# Side-chain swaps in a nanobody against holo-[acyl-carrier-protein] synthase

The target was holo-[acyl-carrier-protein] synthase from Desulfurobacteriaceae.

Target sequence: MLLSCGVDIVSIKRVEKLLERYGDRFIKKVFPEGIEYCYQKRKGELAGCIAARFALKEAIIKALSGIEKKVTLSEIVIIGGGKNLEVKLKNHKEIQLIYSISHEKDYAVAMVNVIKLK

Starting nanobody, numbered sequentially rather than by an antibody scheme: EVQLVESGGGLVKPGGSLRLSCAASGFTISRYVMAWFRQAPGKEREFVSAIFPNGSTNYADSVKGRFTISRDNAKNSLYLQMNSLRAEDTAVYYCAAHSIYVSSGRENYWGQGTLVTVSS

In silico complex, binder last:
Amino acid sequence: MLLSCGVDIVSIKRVEKLLERYGDRFIKKVFPEGIEYCYQKRKGELAGCIAARFALKEAIIKALSGIEKKVTLSEIVIIGGGKNLEVKLKNHKEIQLIYSISHEKDYAVAMVNVIKLK
Amino acid sequence: EVQLVESGGGLVKPGGSLRLSCAASGFTISRYVMAWFRQAPGKEREFVSAIFPNGSTNYADSVKGRFTISRDNAKNSLYLQMNSLRAEDTAVYYCAAHSIYVSSGRENYWGQGTLVTVSS
Repeated sequence: MLLSCGVDIVSIKRVEKLLERYGDRFIKKVFPEGIEYCYQKRKGELAGCIAARFALKEAIIKALSGIEKKVTLSEIVIIGGGKNLEVKLKNHKEIQLIYSISHEKDYAVAMVNVIKLK
Repeated sequence: EVQLVESGGGLVKPGGSLRLSCAASGFTISRYVMAWFRQAPGKEREFVSAIFPNGSTNYADSVKGRFTISRDNAKNSLYLQMNSLRAEDTAVYYCAAHSIYVSSGRENYWGQGTLVTVSS
């Protein structure tokens, strides 16, 4: 049963600037779980991979706010990537998320649906 | 023509130290996220440490406090000082360069690796 949805769009150039200015502090703040998938990709640049994952976290925050549940970036754990992309919430284990991400040259987008199993 | 060449690996006793070097040619390291990875036999390659263009650093929990990443932009070289080495640090260590910028069109680069063996 669909409870809420969220969408977020992130400028890849904005992420480039965050990485230039804050470097690892940006990564640690947003992705304390790390960005291992982005490092292991054969091809591509960090900013695009990071932007898509950032958009996903932001979309999740928006979607959960729609059902009056507040989460922080560090409570959202993103593991893997591509076909094996998985999101875990440190809290609210009763919630299931269905999501998709994409990016192109300038922007990353994420969409999230919050569903209740029963 | 781009190369990353690691050196400084070898056999060392537990508790010992090694200093790895990575010489880069064909590009300048200052605009890249420079990183060390390692791969033990039968395991997946794992993150060790990174240094960002602004100089900030990150370390895997397993090496924090024992390893220090550094770079010398004038020599176009990356370093990893490894202290208090343990048997579980045994691996092939890889130098890597990851482009931040979409507009640069730059590829990610990897070295061939250098073997570190920690054994009695």

All structures and binding effects here are computed predictions that only experiments could confirm.

## N108F

Swapping the binder's Asn108, in CDR3, for phenylalanine gave a large predicted loss. The asparagine had only grazed the target stretch from Lys41 to Gly44. With phenylalanine, the nanobody could not be placed reliably, so there were no contacts to explain the loss, though a bulky ring may suit this charged stretch poorly. The starting design remained the incumbent.

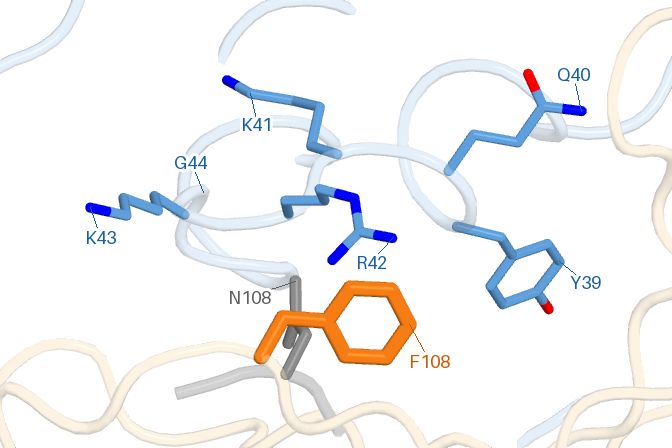
N108F beside target Tyr39 through Gly44, with the old side chain gray, the new one orange and target residues blue. The close-ups each come from a single predicted structure, whose polar contacts are dashed; the text goes by what most predictions agree on, which may be fewer bonds.

## N108Y

At the same position, N108Y was expected to hurt badly. Where asparagine had made only glancing contact, tyrosine hydrogen-bonded to the backbone of target Cys38 and lay against Tyr39 through Arg42. However, the binder's framework Arg45 now sat near target Arg42. Accommodating the ring may have brought these positive charges together, outweighing the added contacts.

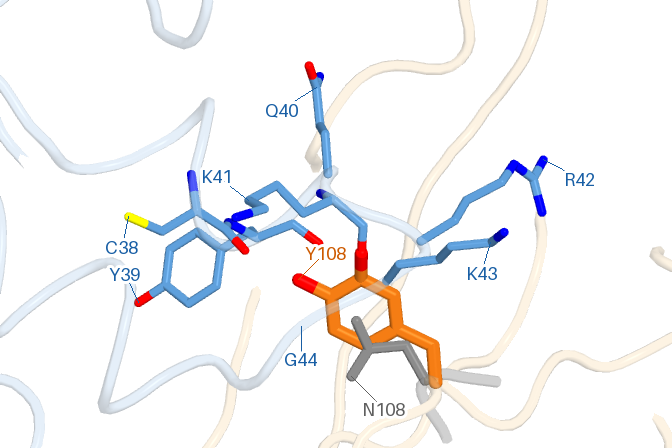
N108Y with target Cys38 through Gly44.

## F52A and E107W

Pairing F52A in CDR2 with E107W in CDR3 produced a large predicted loss. Binder Phe52 had rested on target Gly23, Asp24 and Ile27, while binder Glu107 only brushed target Lys43. The candidate had no dependable modelled pose. Removing the well-packed ring was a plausible cause, but the effects of the swaps could not be separated.

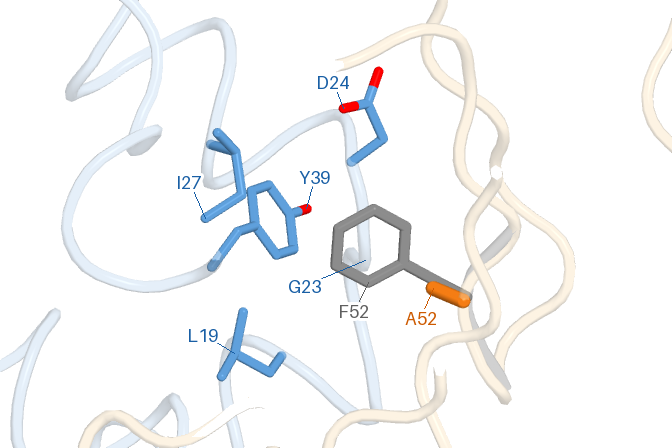
F52A laid onto the earlier design's pose, near target Gly23, Asp24 and Ile27.

## N54P

The CDR2 swap N54P was expected to hurt. Binder Asn54 had hydrogen-bonded to the backbone of target Arg21. Proline instead packed along target Glu20 through Gly23, and binder Phe52 gained contact with target Leu19. Proline cannot donate a hydrogen bond and restricts the shape of a loop, and either effect may have cost more than the packing returned.

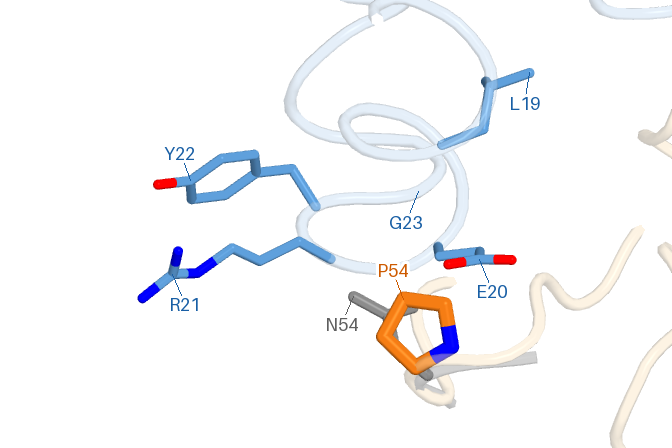
N54P beside target Leu19 through Gly23.

## E107P

With E107P in CDR3, predicted binding was essentially unchanged. The glutamate's faint contact with target Lys43 disappeared, and proline found no lasting partner. Elsewhere, binder Asn54 gained a hydrogen bond to the backbone of target Tyr22, and binder Ile100 reached target Leu46. The glutamate apparently contributed little, and the starting design stayed the incumbent.

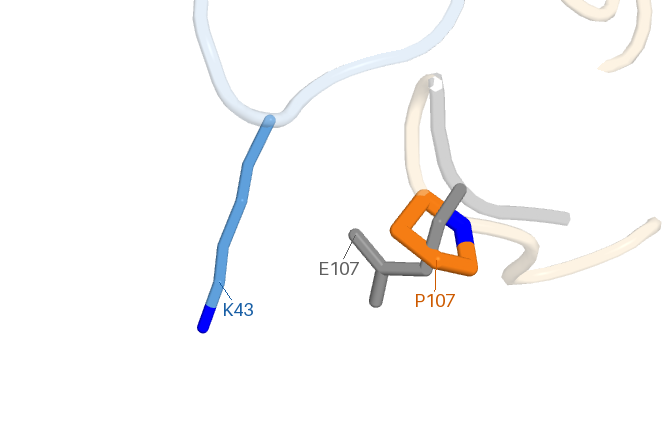
E107P near target Lys43.

## S56Q

A predicted loss followed S56Q in CDR2. Glutamine kept serine's hydrogen bond to the backbone of target Asp24, and added packing and a backbone hydrogen bond at target Arg25. Binder Phe47 gained contact with target Glu36, but binder Tyr101 lost its packing on target Glu16. The longer side chain may have shifted the fit, though the contacts gave no clear explanation.

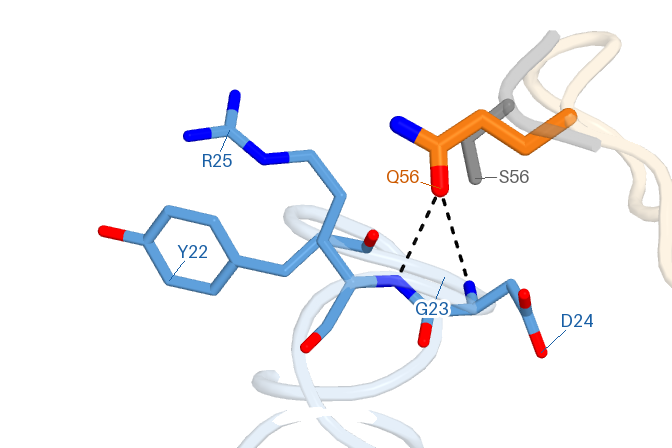
S56Q alongside target Tyr22 through Arg25.

## H98F

The CDR3 swap H98F brought a predicted gain. Histidine had packed against target Tyr39 and Leu46 and hydrogen-bonded to the Tyr39 backbone. Phenylalanine gave up that bond and kept the packing. A nonpolar ring probably suited these aromatic and aliphatic neighbours better, since it costs less to remove from water. This candidate became the incumbent.

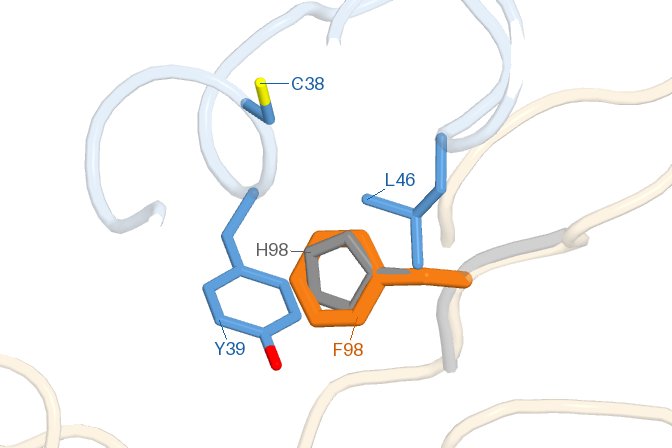
H98F with target Cys38, Tyr39 and Leu46.

## F52L

Made on the H98F incumbent, F52L was expected to hurt severely. The CDR2 phenylalanine had covered target Gly23, Asp24 and Ile27, whereas leucine reached only Gly23. Binder Asn54 also lost its hydrogen bond to the backbone of target Arg21. Hydrophobicity alone seemed insufficient, perhaps because a flat ring fits better over the backbone that a glycine leaves exposed.

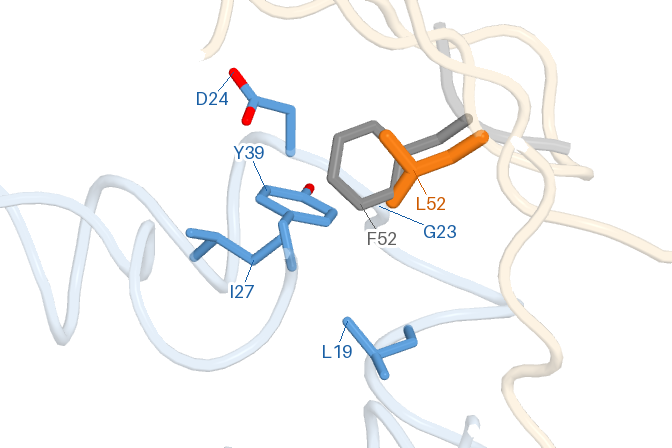
F52L facing target Gly23, Asp24 and Ile27.

## N108S

The candidate carrying N108S showed no appreciable predicted change. In the incumbent, binder Asn108 hydrogen-bonded to the backbone of target Gly44, which serine only skimmed. Meanwhile, the backbone of binder Phe47 gained a hydrogen bond to target Glu36, and binder Ser56 packed against target Asp24. The lost bond was presumably minor or compensated. The swap was not carried forward.

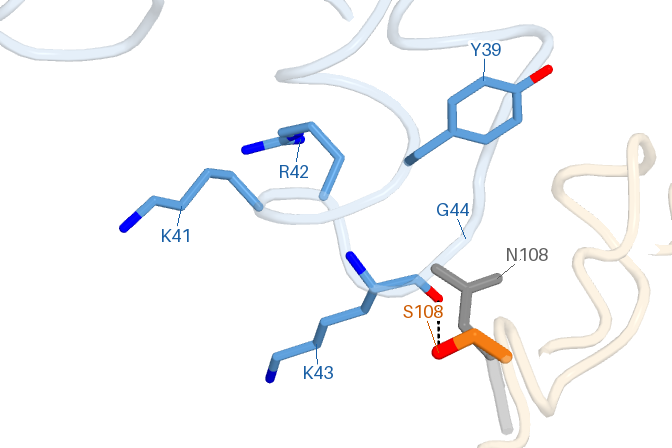
N108S near target Tyr39 and Lys41 through Gly44.

## S56A and E107W

Together, S56A and E107W led to a large predicted loss. Alanine removed the hydroxyl through which binder Ser56 bonded to the backbone of target Asp24, while tryptophan replaced a glutamate with no steady target contact. No trustworthy arrangement of the complex emerged. E107W had now appeared in two poor candidates, but never alone, so its share of the blame was unknown.

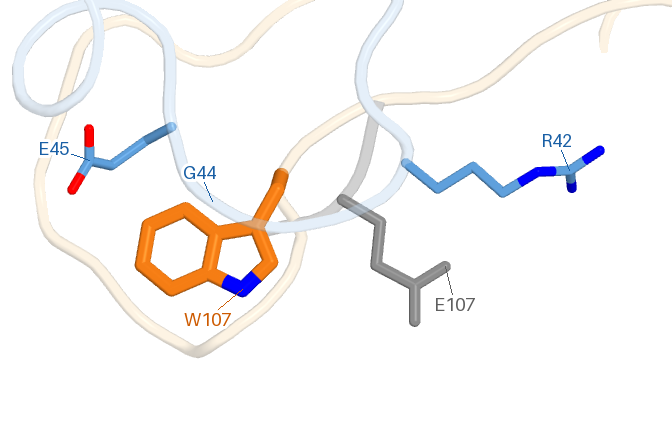
E107W with target Arg42, Gly44 and Glu45.

## I100N

In CDR3, I100N was expected to hurt greatly. Binder Ile100 had nestled against target Leu19, Glu20 and Leu46, and the asparagine candidate could not be positioned with confidence. Because the side chains are similar in size, the likely problem was placing a polar amide against the target's leucines.

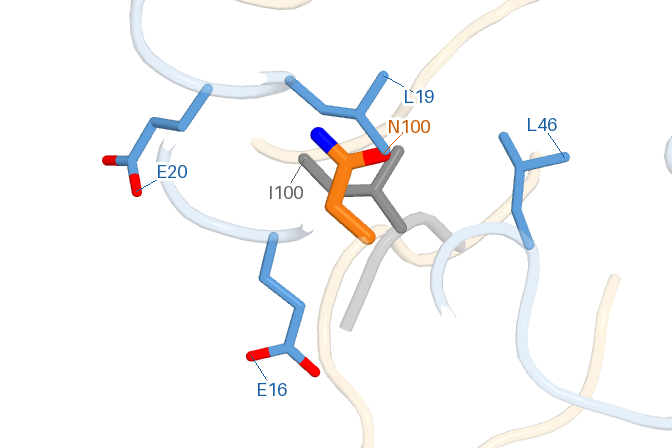
I100N among target Glu16, Leu19, Glu20 and Leu46.

## I100Y

The swap I100Y carried a large predicted loss. Tyrosine retained isoleucine's contacts with target Leu19 and Glu20 but not Leu46, which binder Phe98 also stopped touching. A new hydrogen bond from the backbone of binder Phe47 to target Glu36 did not compensate. The ring was probably too large for the space isoleucine filled.

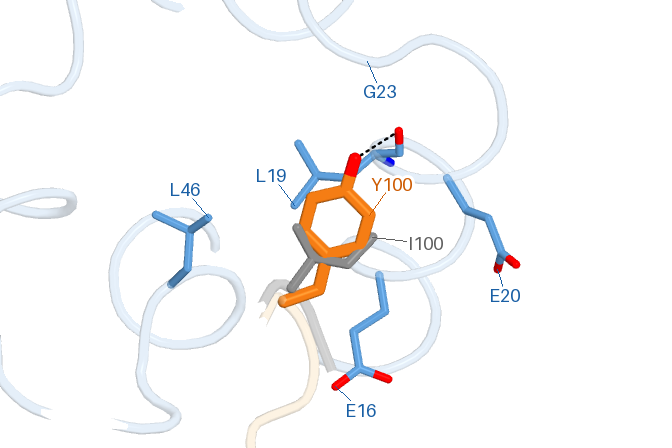
I100Y with target Glu16, Leu19, Glu20, Gly23 and Leu46.

## F52N

For F52N in CDR2, the predicted loss was large. The ring that had lain across target Gly23, Asp24 and Ile27 was gone, and no reliable pose remained to inspect. A short, polar amide presumably could not replace that broad packing surface.

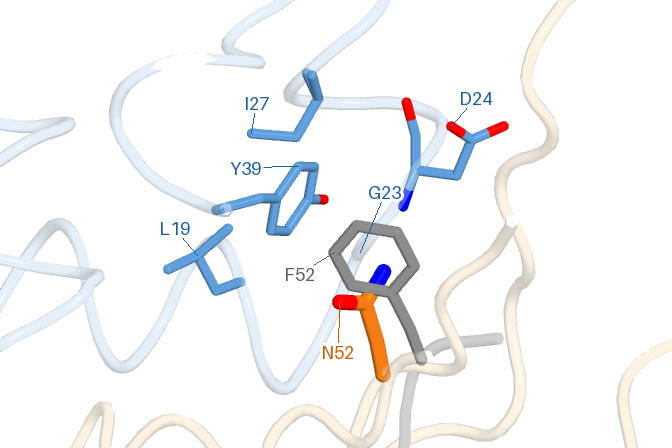
F52N near target Gly23, Asp24 and Ile27.

## S56G and I100V

The combination of S56G and I100V was expected to hurt. Glycine lost serine's hydrogen bond to target Asp24, and valine touched target Glu16 and Leu19 in place of Leu19, Glu20 and Leu46. Binder Asn58 also lost its bond to target Asp24, and binder Phe98 its contact with target Leu46. New contacts from binder Thr57 to target Lys28 and from binder Glu107 to target Lys43 did not make up the difference. Either shortened side chain could have been responsible.

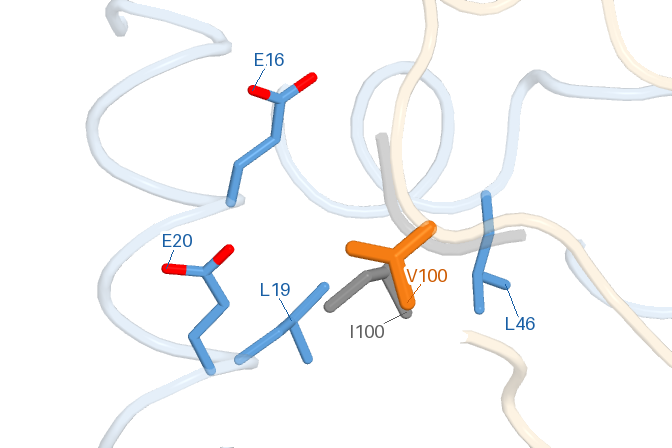
I100V beside target Glu16, Leu19, Glu20 and Leu46.

## F52H

The F52H candidate showed a predicted loss. Histidine preserved phenylalanine's packing on target Gly23 and Asp24 but did not reach Ile27. The setback was milder than with leucine or asparagine, suggesting that a flat ring did part of the job and that the larger, nonpolar phenyl ring did it best.

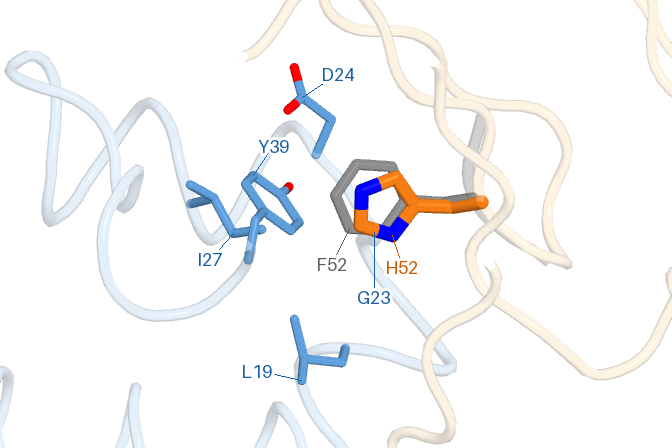
F52H facing target Gly23, Asp24 and Ile27.

## F52K and Y101N

Combining F52K in CDR2 with Y101N in CDR3 was expected to hurt sharply. Binder Phe52 had covered the target patch around Gly23, while binder Tyr101 had packed against target Glu16 and Glu20 and hydrogen-bonded to Glu20. With both rings removed, no convincing complex was modelled, and the damage could not be assigned to either swap.

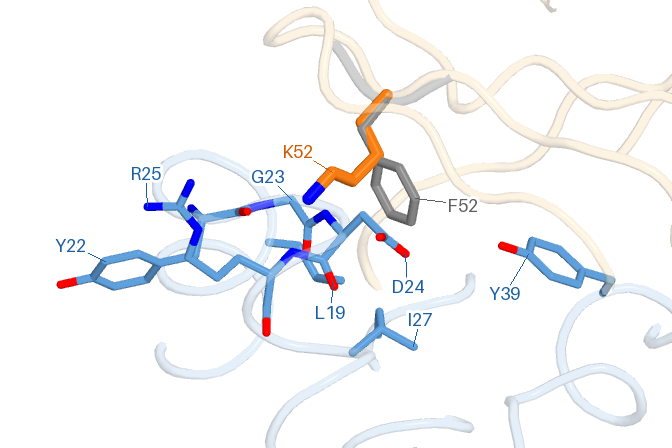
F52K laid onto the earlier design's pose, near target Tyr22 through Arg25 and Ile27.

## I100W

A large predicted loss came with I100W. Like tyrosine, tryptophan kept contact with target Leu19 and Glu20 and lost Leu46. Binder Phe98 also came away from target Leu46, and binder Val102 from target Glu45. This suggested that excess bulk disturbed the seating of the surrounding CDR3 loop.

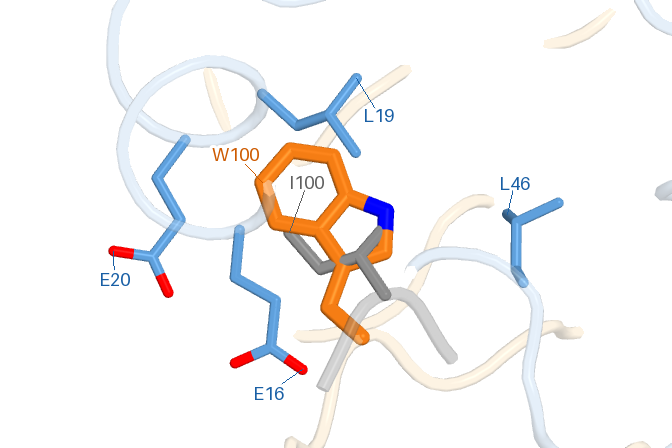
I100W among target Glu16, Leu19, Glu20 and Leu46.

## N108D

In CDR3, N108D was expected to help. Aspartate traded asparagine's hydrogen bond to the backbone of target Gly44 for a salt bridge with target Arg42, and the backbone of binder Phe47 bonded to target Glu36. Binder Val33, Phe98 and Ser99 all lost their contacts with target Leu46. A compact negative charge beside this basic loop apparently outweighed those losses. The candidate, carrying H98F and N108D, became the incumbent.

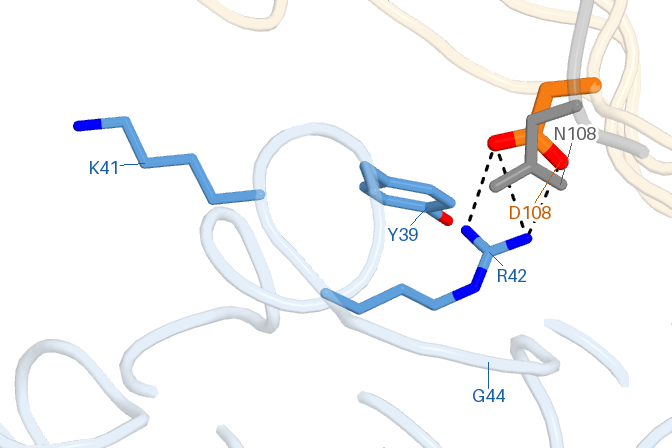
N108D with target Tyr39, Lys41, Arg42 and Gly44.

## S56T and E107K

Adding S56T and E107K yielded a predicted gain. Threonine kept serine's packing and hydrogen bond at target Asp24 and extended the packing to target Arg25, plausibly through its extra methyl group. Binder Lys107, like the glutamate before it, had no persistent target contact, while the binder's framework Trp110 gained packing on target Gln40. Neither swap was tested alone, so the credit belonged to the pair, and both entered the incumbent.

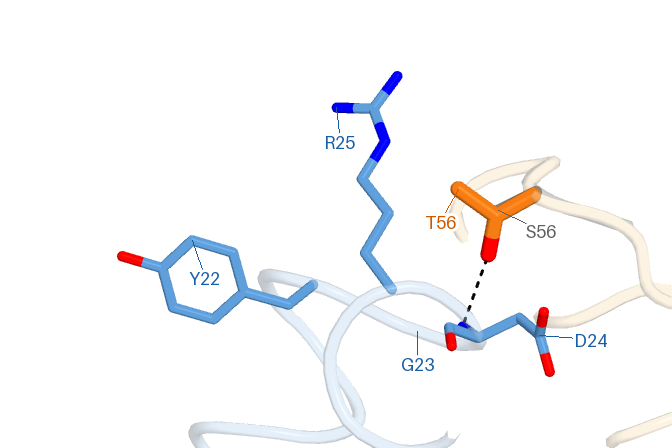
S56T alongside target Tyr22 through Arg25.

## S56T, H98F, E107K and N108D together

The best design overall carried these four swaps. It showed a large predicted gain over the starting nanobody, and its interface was modelled with confidence.

Final nanobody: EVQLVESGGGLVKPGGSLRLSCAASGFTISRYVMAWFRQAPGKEREFVSAIFPNGTTNYADSVKGRFTISRDNAKNSLYLQMNSLRAEDTAVYYCAAFSIYVSSGRKDYWGQGTLVTVSS

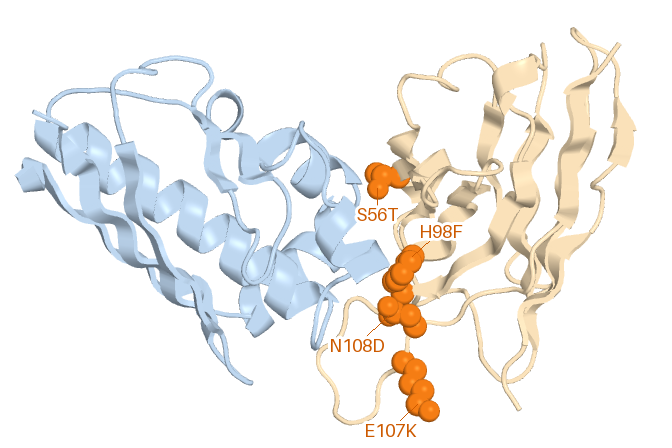
The whole final complex, with the target pale blue, the binder pale orange and the side chains that differ from the start as orange spheres.

## What the predictions favored against this target

In CDR2, the predictions favored phenylalanine at binder position 52, lying over target Gly23, Asp24 and Ile27. Around it, the compact polar binder residues Asn54, Thr56 and Asn58 hydrogen-bonded to the target stretch from Arg21 to Asp24.

In CDR3, they favored a nonpolar ring at 98 against target Tyr39, a medium-sized aliphatic isoleucine at 100 against target Leu19 and Glu20, and a small acid at 108 paired with target Arg42. Binder Tyr101 met target Glu20, and binder Val102 met target Ile12, Glu16 and Glu45, though no swap isolated their roles. The binder's framework residues Phe37, Glu44, Arg45, Phe47 and Trp110, never varied, engaged the target helix from Glu36 to Lys41.

The binder changes to avoid were replacing Phe52, putting polar or bulky aromatic residues at 100, and introducing rings at 108, proline at 54 or glutamine at 56. Tryptophan at 107 remained suspect, although that position tolerated proline. Overall, the predictions favored matching local shape and charge over simply adding contacts.